A lone phenylalanine sits among the aliphatic side chains of this site on a cupin domain-containing protein from Campylobacterales. The surface is mostly β-strand, bordered by loops.

The target sequence is: MKSFKGDSKIFSGEVKVTMLFGENENRNVGGGLVEFSPKARSAWHTHPNGQTLIVVEGEIYTGTEDGITQIAKKGDVIECPADVKHWHGAGERQKGAHIALTGSKDGKNVIWLEKLSDEEYKSAIKNAK

The starting design, a 63-residue minibinder, is: MRIIKNKSNSEEKVPANGGNGLITFKRTRDEIEVSLYSRKPDGRLALQAVIDLRSDMSSIEER

Co-folded model of the target and the binder:
């Protein structure tokens, strides 16, 4: 399996991505492992065919455009519906990691949008439930 | 977005967007087995991958 550093254009902070498996002729779902250092997080994004996250280490924060931020802990599953703008990442004091099972539609599995500013991120973490 | 909370000795099923697949979670005290299924044209589910998660390691069996 190949690991690489998350692209700073779509991730803030230190992120490690490991490709677990890809799509093939029998499935349009791929799998990856994403590890966030403290304060690291994704940009806002959508998944045209949805995504399921399984938290494997620490805690994962996930926020939606309505301003709600939720906390998932090790063993929890996050269902990310198709076309819903969201982000996810670690909290401020500890690392977090999740597996992502990501569907695709018309050759696309993600549409990356803007990154969260530090102020936006801190506010989301403070208000997380 | 919906969070399904971890519960020991449990099983859950999550549809893969639009019913084109299924993801199942079988939990024990120390392990989570995640199975990914795709839906065939005849409506049957075909196992595509199994991910075994433990506190200190994980493994993947691709089908």
């Amino acid at each position: 399996m190949k690991s690489f550093k998350g692209d700073s254009k779509i991730f803030s902070g230190e992120v490690k991505v490991t490709m677990l498996f890809g799509e093939n002729e029998n499935r349009n779902v791929g799998g990856g492992l994403v590890e966030f250092s403290p304060k690291a997080r994704s940009a806002w994004h959508t998944h045209p065919n949805g995504q399921t996250l399984i938290v494997v280490e620490g805690e994962i924060y996930t926020g939606t455009e309505d301003g709600i931020t939720q906390i998932a802990k090790k063993g929890d599953v996050i269902e990310c519906p198709a076309d819903v703008k969201h982000w996810h990442g670690a909290g401020e004091r500890q690392k977090g990691a999740h597996i992502a099972l990501t569907g695709s539609k018309d050759g696309k599995n993600v549409i990356w949008l803007e990154k969260l500013s530090d102020e936006e991120y801190k506010s989301a973490i403070k208000n997380a439930k | 977005m919906r969070i399904i909370k971890n519960k020991s000795n449990s099983e859950e099923k999550v549809p893969a967007n639009g019913g084109n697949g299924l993801i199942t979670f079988k939990r024990t005290r120390d392990e989570i087995e995640v199975s990914l299924y795709s839906r065939k044209p005849d409506g049957r589910l075909a196992l595509q991958a199994v991910i075994d998660l433990r506190s200190d390691m994980s493994s993947i069996e691709e089908r």

All structures and binding effects here come from computer modelling, not measurement. At the outset, the binder's first strand pairs with the target backbone at V77 and E79, while binder L36, A49 and E62 surround that phenylalanine, target F21. Each mutant is compared with its parent sequence, the best design up to that point.

Binder V14, in the second strand, rests against target E79. Should V14->K be considered a gain-of-binding mutant?

No, it is predicted to lose binding, and V14 stays. The lysine still touches target E79 and hydrogen-bonds to target T52, but binder F25 and L53 lose touch with target I54 and I99, respectively. Accommodating a long, charged side chain may disturb hydrophobic packing elsewhere.

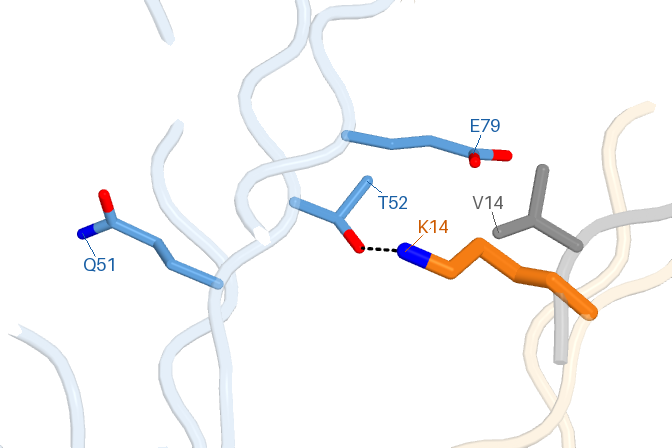
Binder V14->K is shown with the old side chain in gray, the new one in orange, and target Q51, T52 and E79 in blue. These views use one predicted model apiece and draw its polar contacts as dashes; the text counts only contacts that most of the models share.

Binder loop residue N17 grazes target N49, and binder R27, in the third strand, hydrogen-bonds to the backbone of target G75. How do N17->L and R27->N together affect recognition of the target?

Predicted recognition looks essentially the same, so neither change is kept. The leucine reaches target V29, while the asparagine gives up the hydrogen bond and only skims target K74. Small gains and losses may cancel.

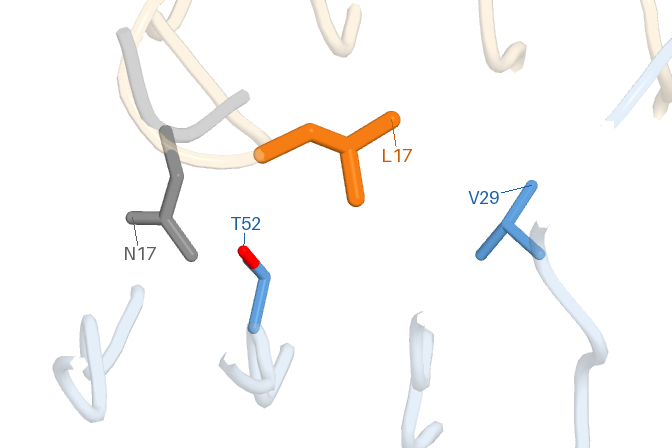
Binder N17->L appears beside target V29 and T52, with the old binder overlaid on the new pose.

Binder E12, in the second strand, has no lasting target contact, and binder N17 just brushes target N49. What happens to binding with E12->V and N17->P?

It is predicted to rise sharply, and this mutant becomes the parent sequence. The proline nestles against target G50, Q51 and T52, and the valine lightly touches target V77. Proline may stiffen the loop in a shape that fits, and removing glutamate may help near the target's acidic strand, but neither change can be credited alone.

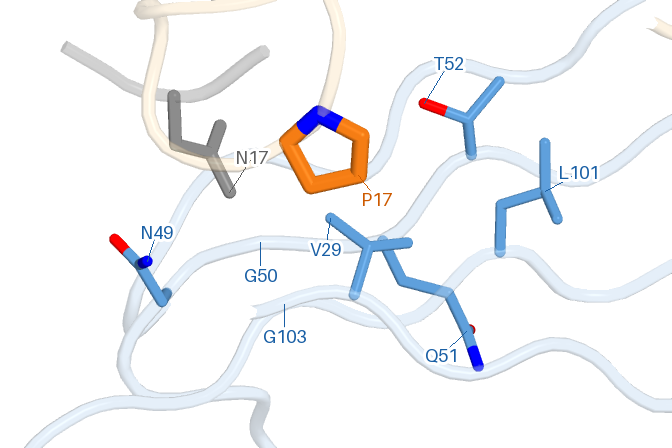
Binder N17->P is shown with target V29, N49, G50, Q51, T52, L101 and G103.

Binder M1 sits among target T62, T64, C80 and H86, with a backbone hydrogen bond to target Q70, while binder P17 lies along target G50, Q51 and T52. Does a mutant with M1->Y and P17->T retain less affinity than the parent sequence?

Yes, it is predicted to retain far less, and both changes are dropped. The tyrosine hydrogen-bonds to target T62 and adds target I78 and P81 as neighbours, though the backbone bond goes. The threonine touches the same residues as proline. These contacts hardly explain so large a fall, which could reflect crowding by the ring, a looser loop, or both.

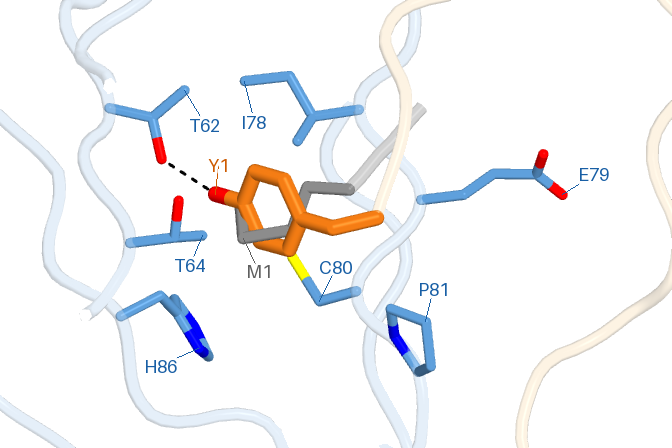
Binder M1->Y is shown among target T62, T64, I78, E79, C80, P81 and H86.

Binder F25, in the third strand, covers target I54, G75 and V77. In terms of binding, is F25->V an improvement or a regression?

It is a predicted improvement and is carried forward. Valine still meets target I54 and V77, and binder V12, I32 and V34 gain contact with target V77, K74 and I99, respectively. A smaller side chain that favors strands may let the surfaces settle together.

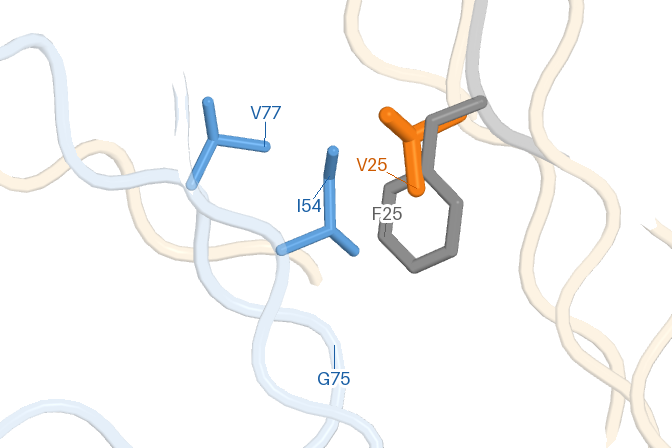
Binder F25->V is shown against target I54, G75 and V77.

Binder D30 lies in a loop with no persistent target contact. Would the D30->N mutant outcompete the parent sequence?

Plausibly not, as they are evenly matched in the prediction, and D30 stays. Asparagine finds no partner either, so this charge seems to matter little.

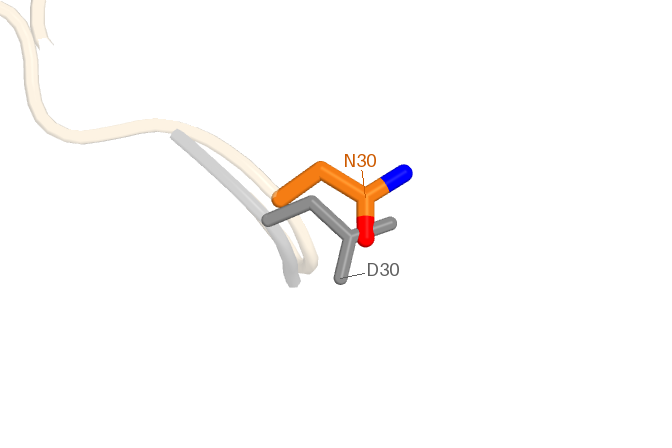
Binder D30->N is shown with no target residue near enough to draw.

Binder loop residue K5 forms a salt bridge with target D76 and a hydrogen bond to the backbone of target I71. Does K5->N count as a gain-of-binding mutant?

No, its predicted effect is neutral, and K5 remains. Asparagine touches target D76 and hydrogen-bonds to it, which may make up for the lost interactions.

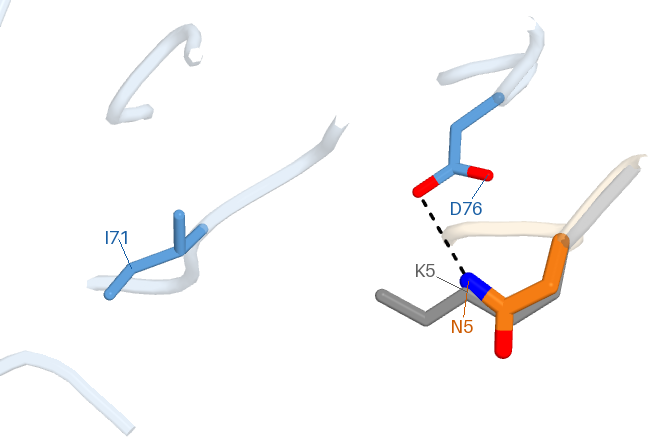
Binder K5->N appears beside target I71 and D76.

Binder loop residue N6 touches target G75 and hydrogen-bonds to its backbone, while its own backbone bonds to target D76. What does N6->L do to recognition of the target?

Modelled recognition is about the same, and the change is set aside. Leucine keeps only the bond to target D76, which needs no particular side chain. New contacts elsewhere, including binder M57 with target L33 and V56, may offset the loss.

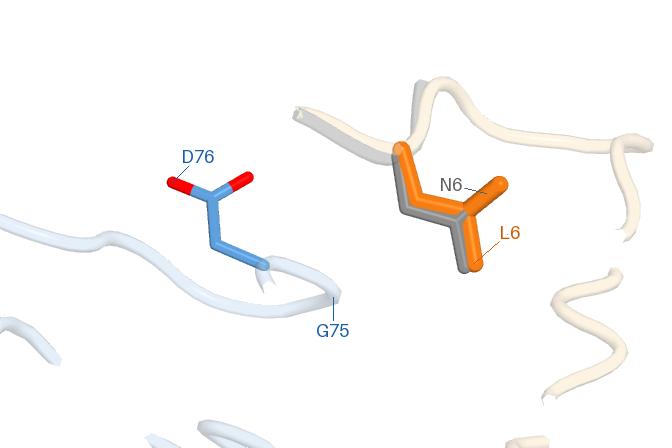
Binder N6->L appears beside target G75 and D76.

Binder R63, at the end of the sixth strand, hydrogen-bonds through its backbone to target R27. What happens to binding in the R63->Q mutant?

It is expected to stay put, so R63 is retained. Glutamine makes no stable contact, suggesting that this terminal bond contributes little.

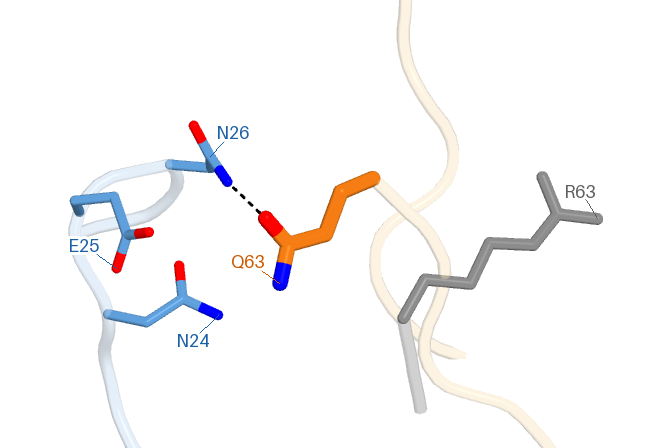
Binder R63->Q is shown near target N24, E25 and N26, with the old binder overlaid on the new pose.

Binder K5 bonds with target I71 and D76, and binder P17 rests on target G50, Q51 and T52. Does combining K5->N with P17->W leave less affinity than the parent sequence has?

Yes, predicted affinity is far lower, and the parent sequence stands. The asparagine again bonds to target D76, but the tryptophan leaves proline's patch for target V29, and binder G18 loses its backbone bond to target N49. Since K5->N alone is neutral, tryptophan is the likely cause, perhaps being too bulky for the loop to lie close.

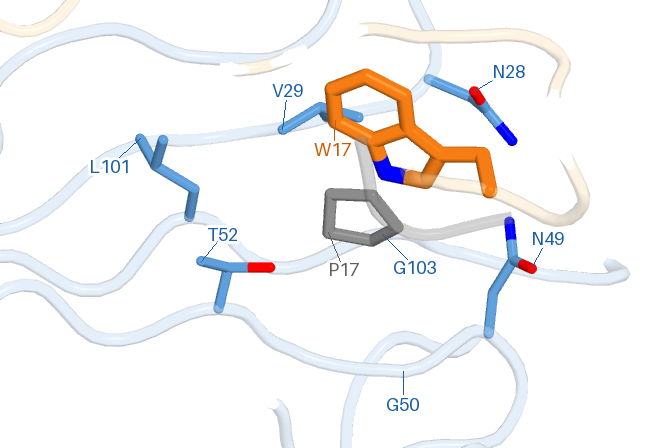
Binder P17->W is shown with target N28, V29, N49, G50, T52, L101 and G103.

Binder Q48, in the fifth strand, leans on target N26 and R27 and hydrogen-bonds to the latter. Is Q48->E an improvement or a regression in binding?

Neither: it is predicted to perform on par and is not adopted. Glutamate forms a salt bridge with target R27, but contact with target N26 disappears, including the hydrogen bond from binder S38. The new charge pair appears only to repay what is lost.

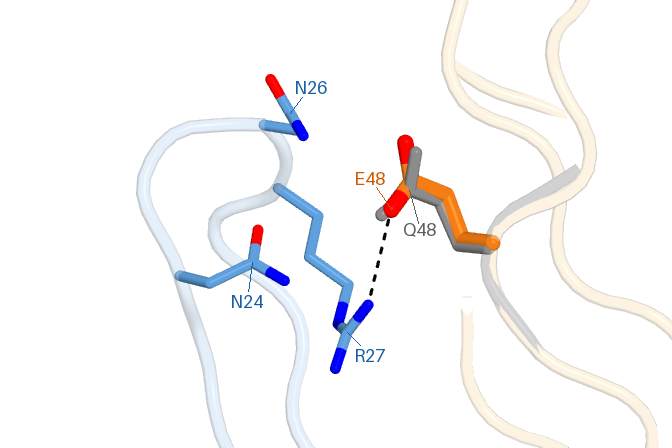
Binder Q48->E appears beside target N24, N26 and R27.

Binder E62, in the sixth strand, touches target F21 and forms a salt bridge with target R27. Would the E62->V mutant outcompete the parent sequence?

Yes, the prediction suggests it would, and it becomes the new parent sequence. Valine gives up the salt bridge and sits against target L20 and F21, while binder M57 gains contact with target L33 and V56. A nonpolar side chain probably suits the leucine and phenylalanine better than a carboxylate, which is costly to remove from water.

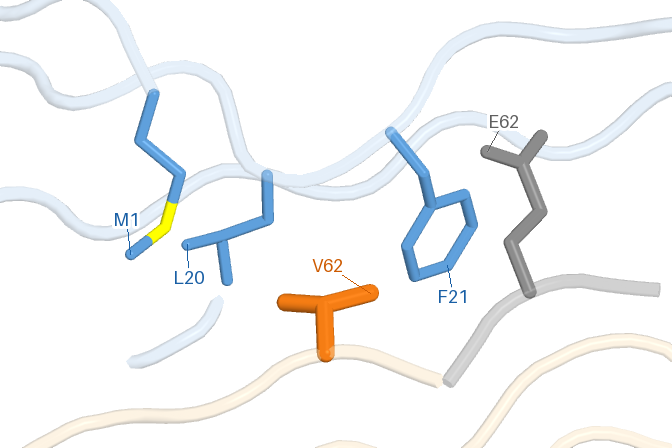
Binder E62->V is shown with target M1, L20 and F21, with the old binder overlaid on the new pose.

Binder I32, in the fourth strand, touches target V56, and binder loop residue M57 spans target L33, V56 and E57. Should I32->K with M57->K be considered a gain-of-binding mutant?

No, it shows a large predicted loss and is discarded. Binder K32 still reaches target V56 but lies near the like charge of target K74, and binder K57 has no lasting contact. Repulsion and lost hydrophobic contact could both contribute, in unknown shares.

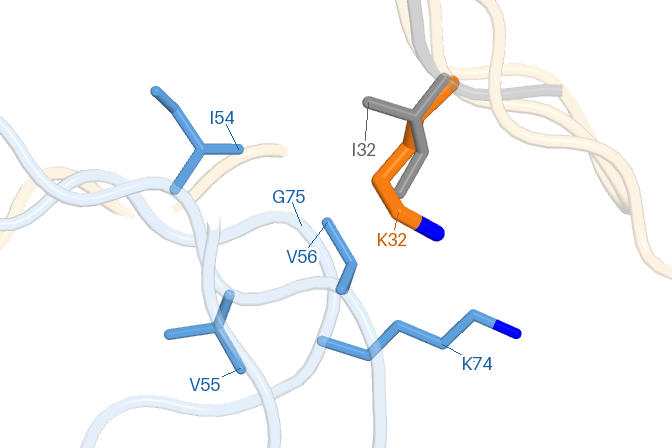
Binder I32->K is shown with target I54, V55, V56, K74 and G75.

Binder R27 now touches target K74 and bonds to its backbone, while binder L53, in the fifth strand, meets target V56. How well is the target recognised after R27->L and L53->I?

Computed recognition is essentially unchanged, and neither change is kept. The leucine lies against target G75 without the hydrogen bond, and the isoleucine touches target V56 and I99. The conservative swap at position 53 preserves hydrophobic cover, and the added contact may balance the missing bond.

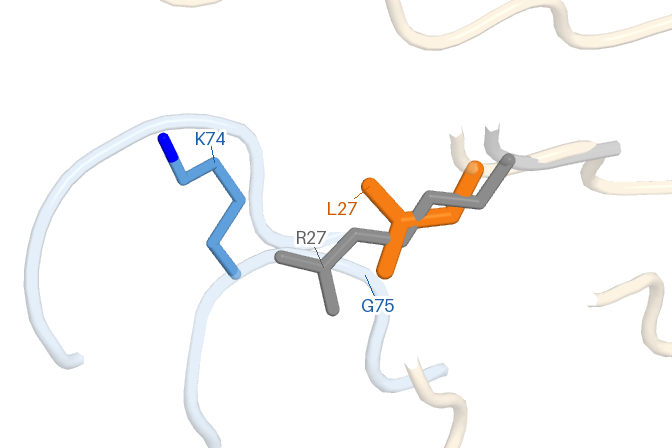
Binder R27->L appears beside target K74 and G75.

Binder I4, in the first strand, pairs backbones with target V77 and touches target E79, while binder L53 contacts target V56. What happens to binding with I4->F and L53->G?

It is predicted to go down, so the parent sequence stays. Phenylalanine keeps isoleucine's contacts, but glycine loses touch with the target, and target E79 loses its salt bridge to binder R2 and its contact with binder V14. Glycine may leave a gap and loosen its strand, or the ring may displace its neighbours; this mutant cannot separate the two.

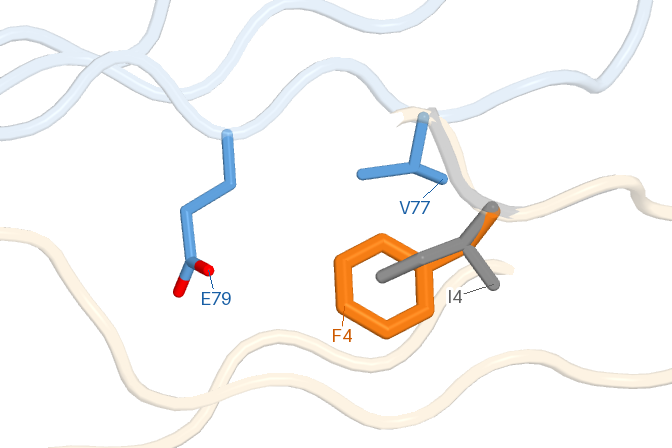
Binder I4->F appears beside target V77 and E79.

Binder N6 hydrogen-bonds with target G75 and D76, while binder S8, in the same loop, has no regular target partner. Does a mutant with N6->L and S8->I retain less affinity than the parent sequence?

No, it is predicted to retain about the same, and the changes are not adopted. The leucine only skims target K74, G75 and D76, and the isoleucine makes no settled contact. As with N6->L alone, the asparagine appears dispensable.

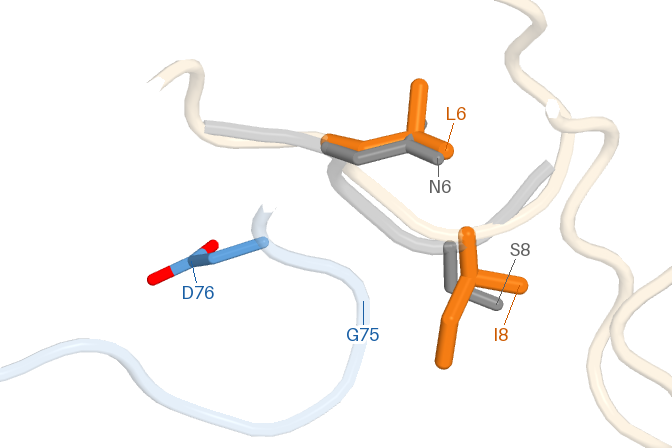
Binder N6->L and S8->I are shown with target G75 and D76.

The best design overall carries E12->V, N17->P, F25->V and E62->V. It is predicted to bind far better than the start, and its interface is modelled with confidence.

Its sequence is: MRIIKNKSNSEVKVPAPGGNGLITVKRTRDEIEVSLYSRKPDGRLALQAVIDLRSDMSSIEVR

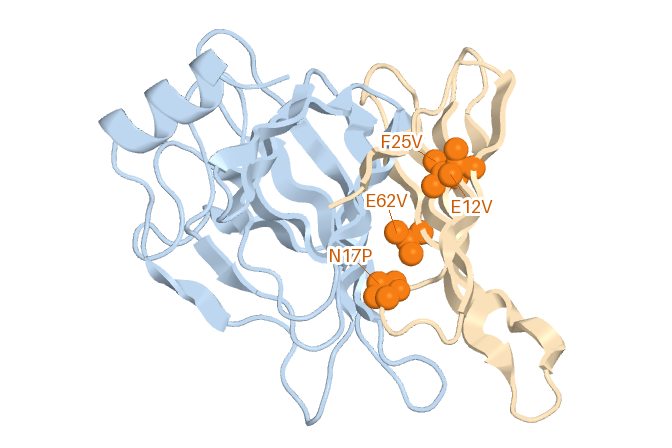
The final complex is shown with the target in pale blue, the binder in pale orange, and side chains that differ from the start as orange spheres.

The predictions favor a binder that pairs its first strand with target V77 and E79 and covers the adjoining surface with modestly sized hydrophobic side chains. The clearest preferences are valine over phenylalanine at binder position 25, facing target I54 and V77, and valine over glutamate at position 62, facing target L20 and F21. Proline at binder position 17, against target G50 to T52, is favored alongside valine at 12. Paired changes also suggest keeping binder M1 in its pocket and nonpolar side chains at binder positions 32, 53 and 57, around target V56.

Binder positions 5, 6, 8, 27, 30, 48 and 63 tolerate the changes tried, with no predicted gain. The predictions argue against lysine at binder position 14 and tryptophan at 17. Less certainly, because each comes with another change, they also disfavor tyrosine at 1, threonine at 17, lysine at 32 or 57, phenylalanine at 4 and glycine at 53.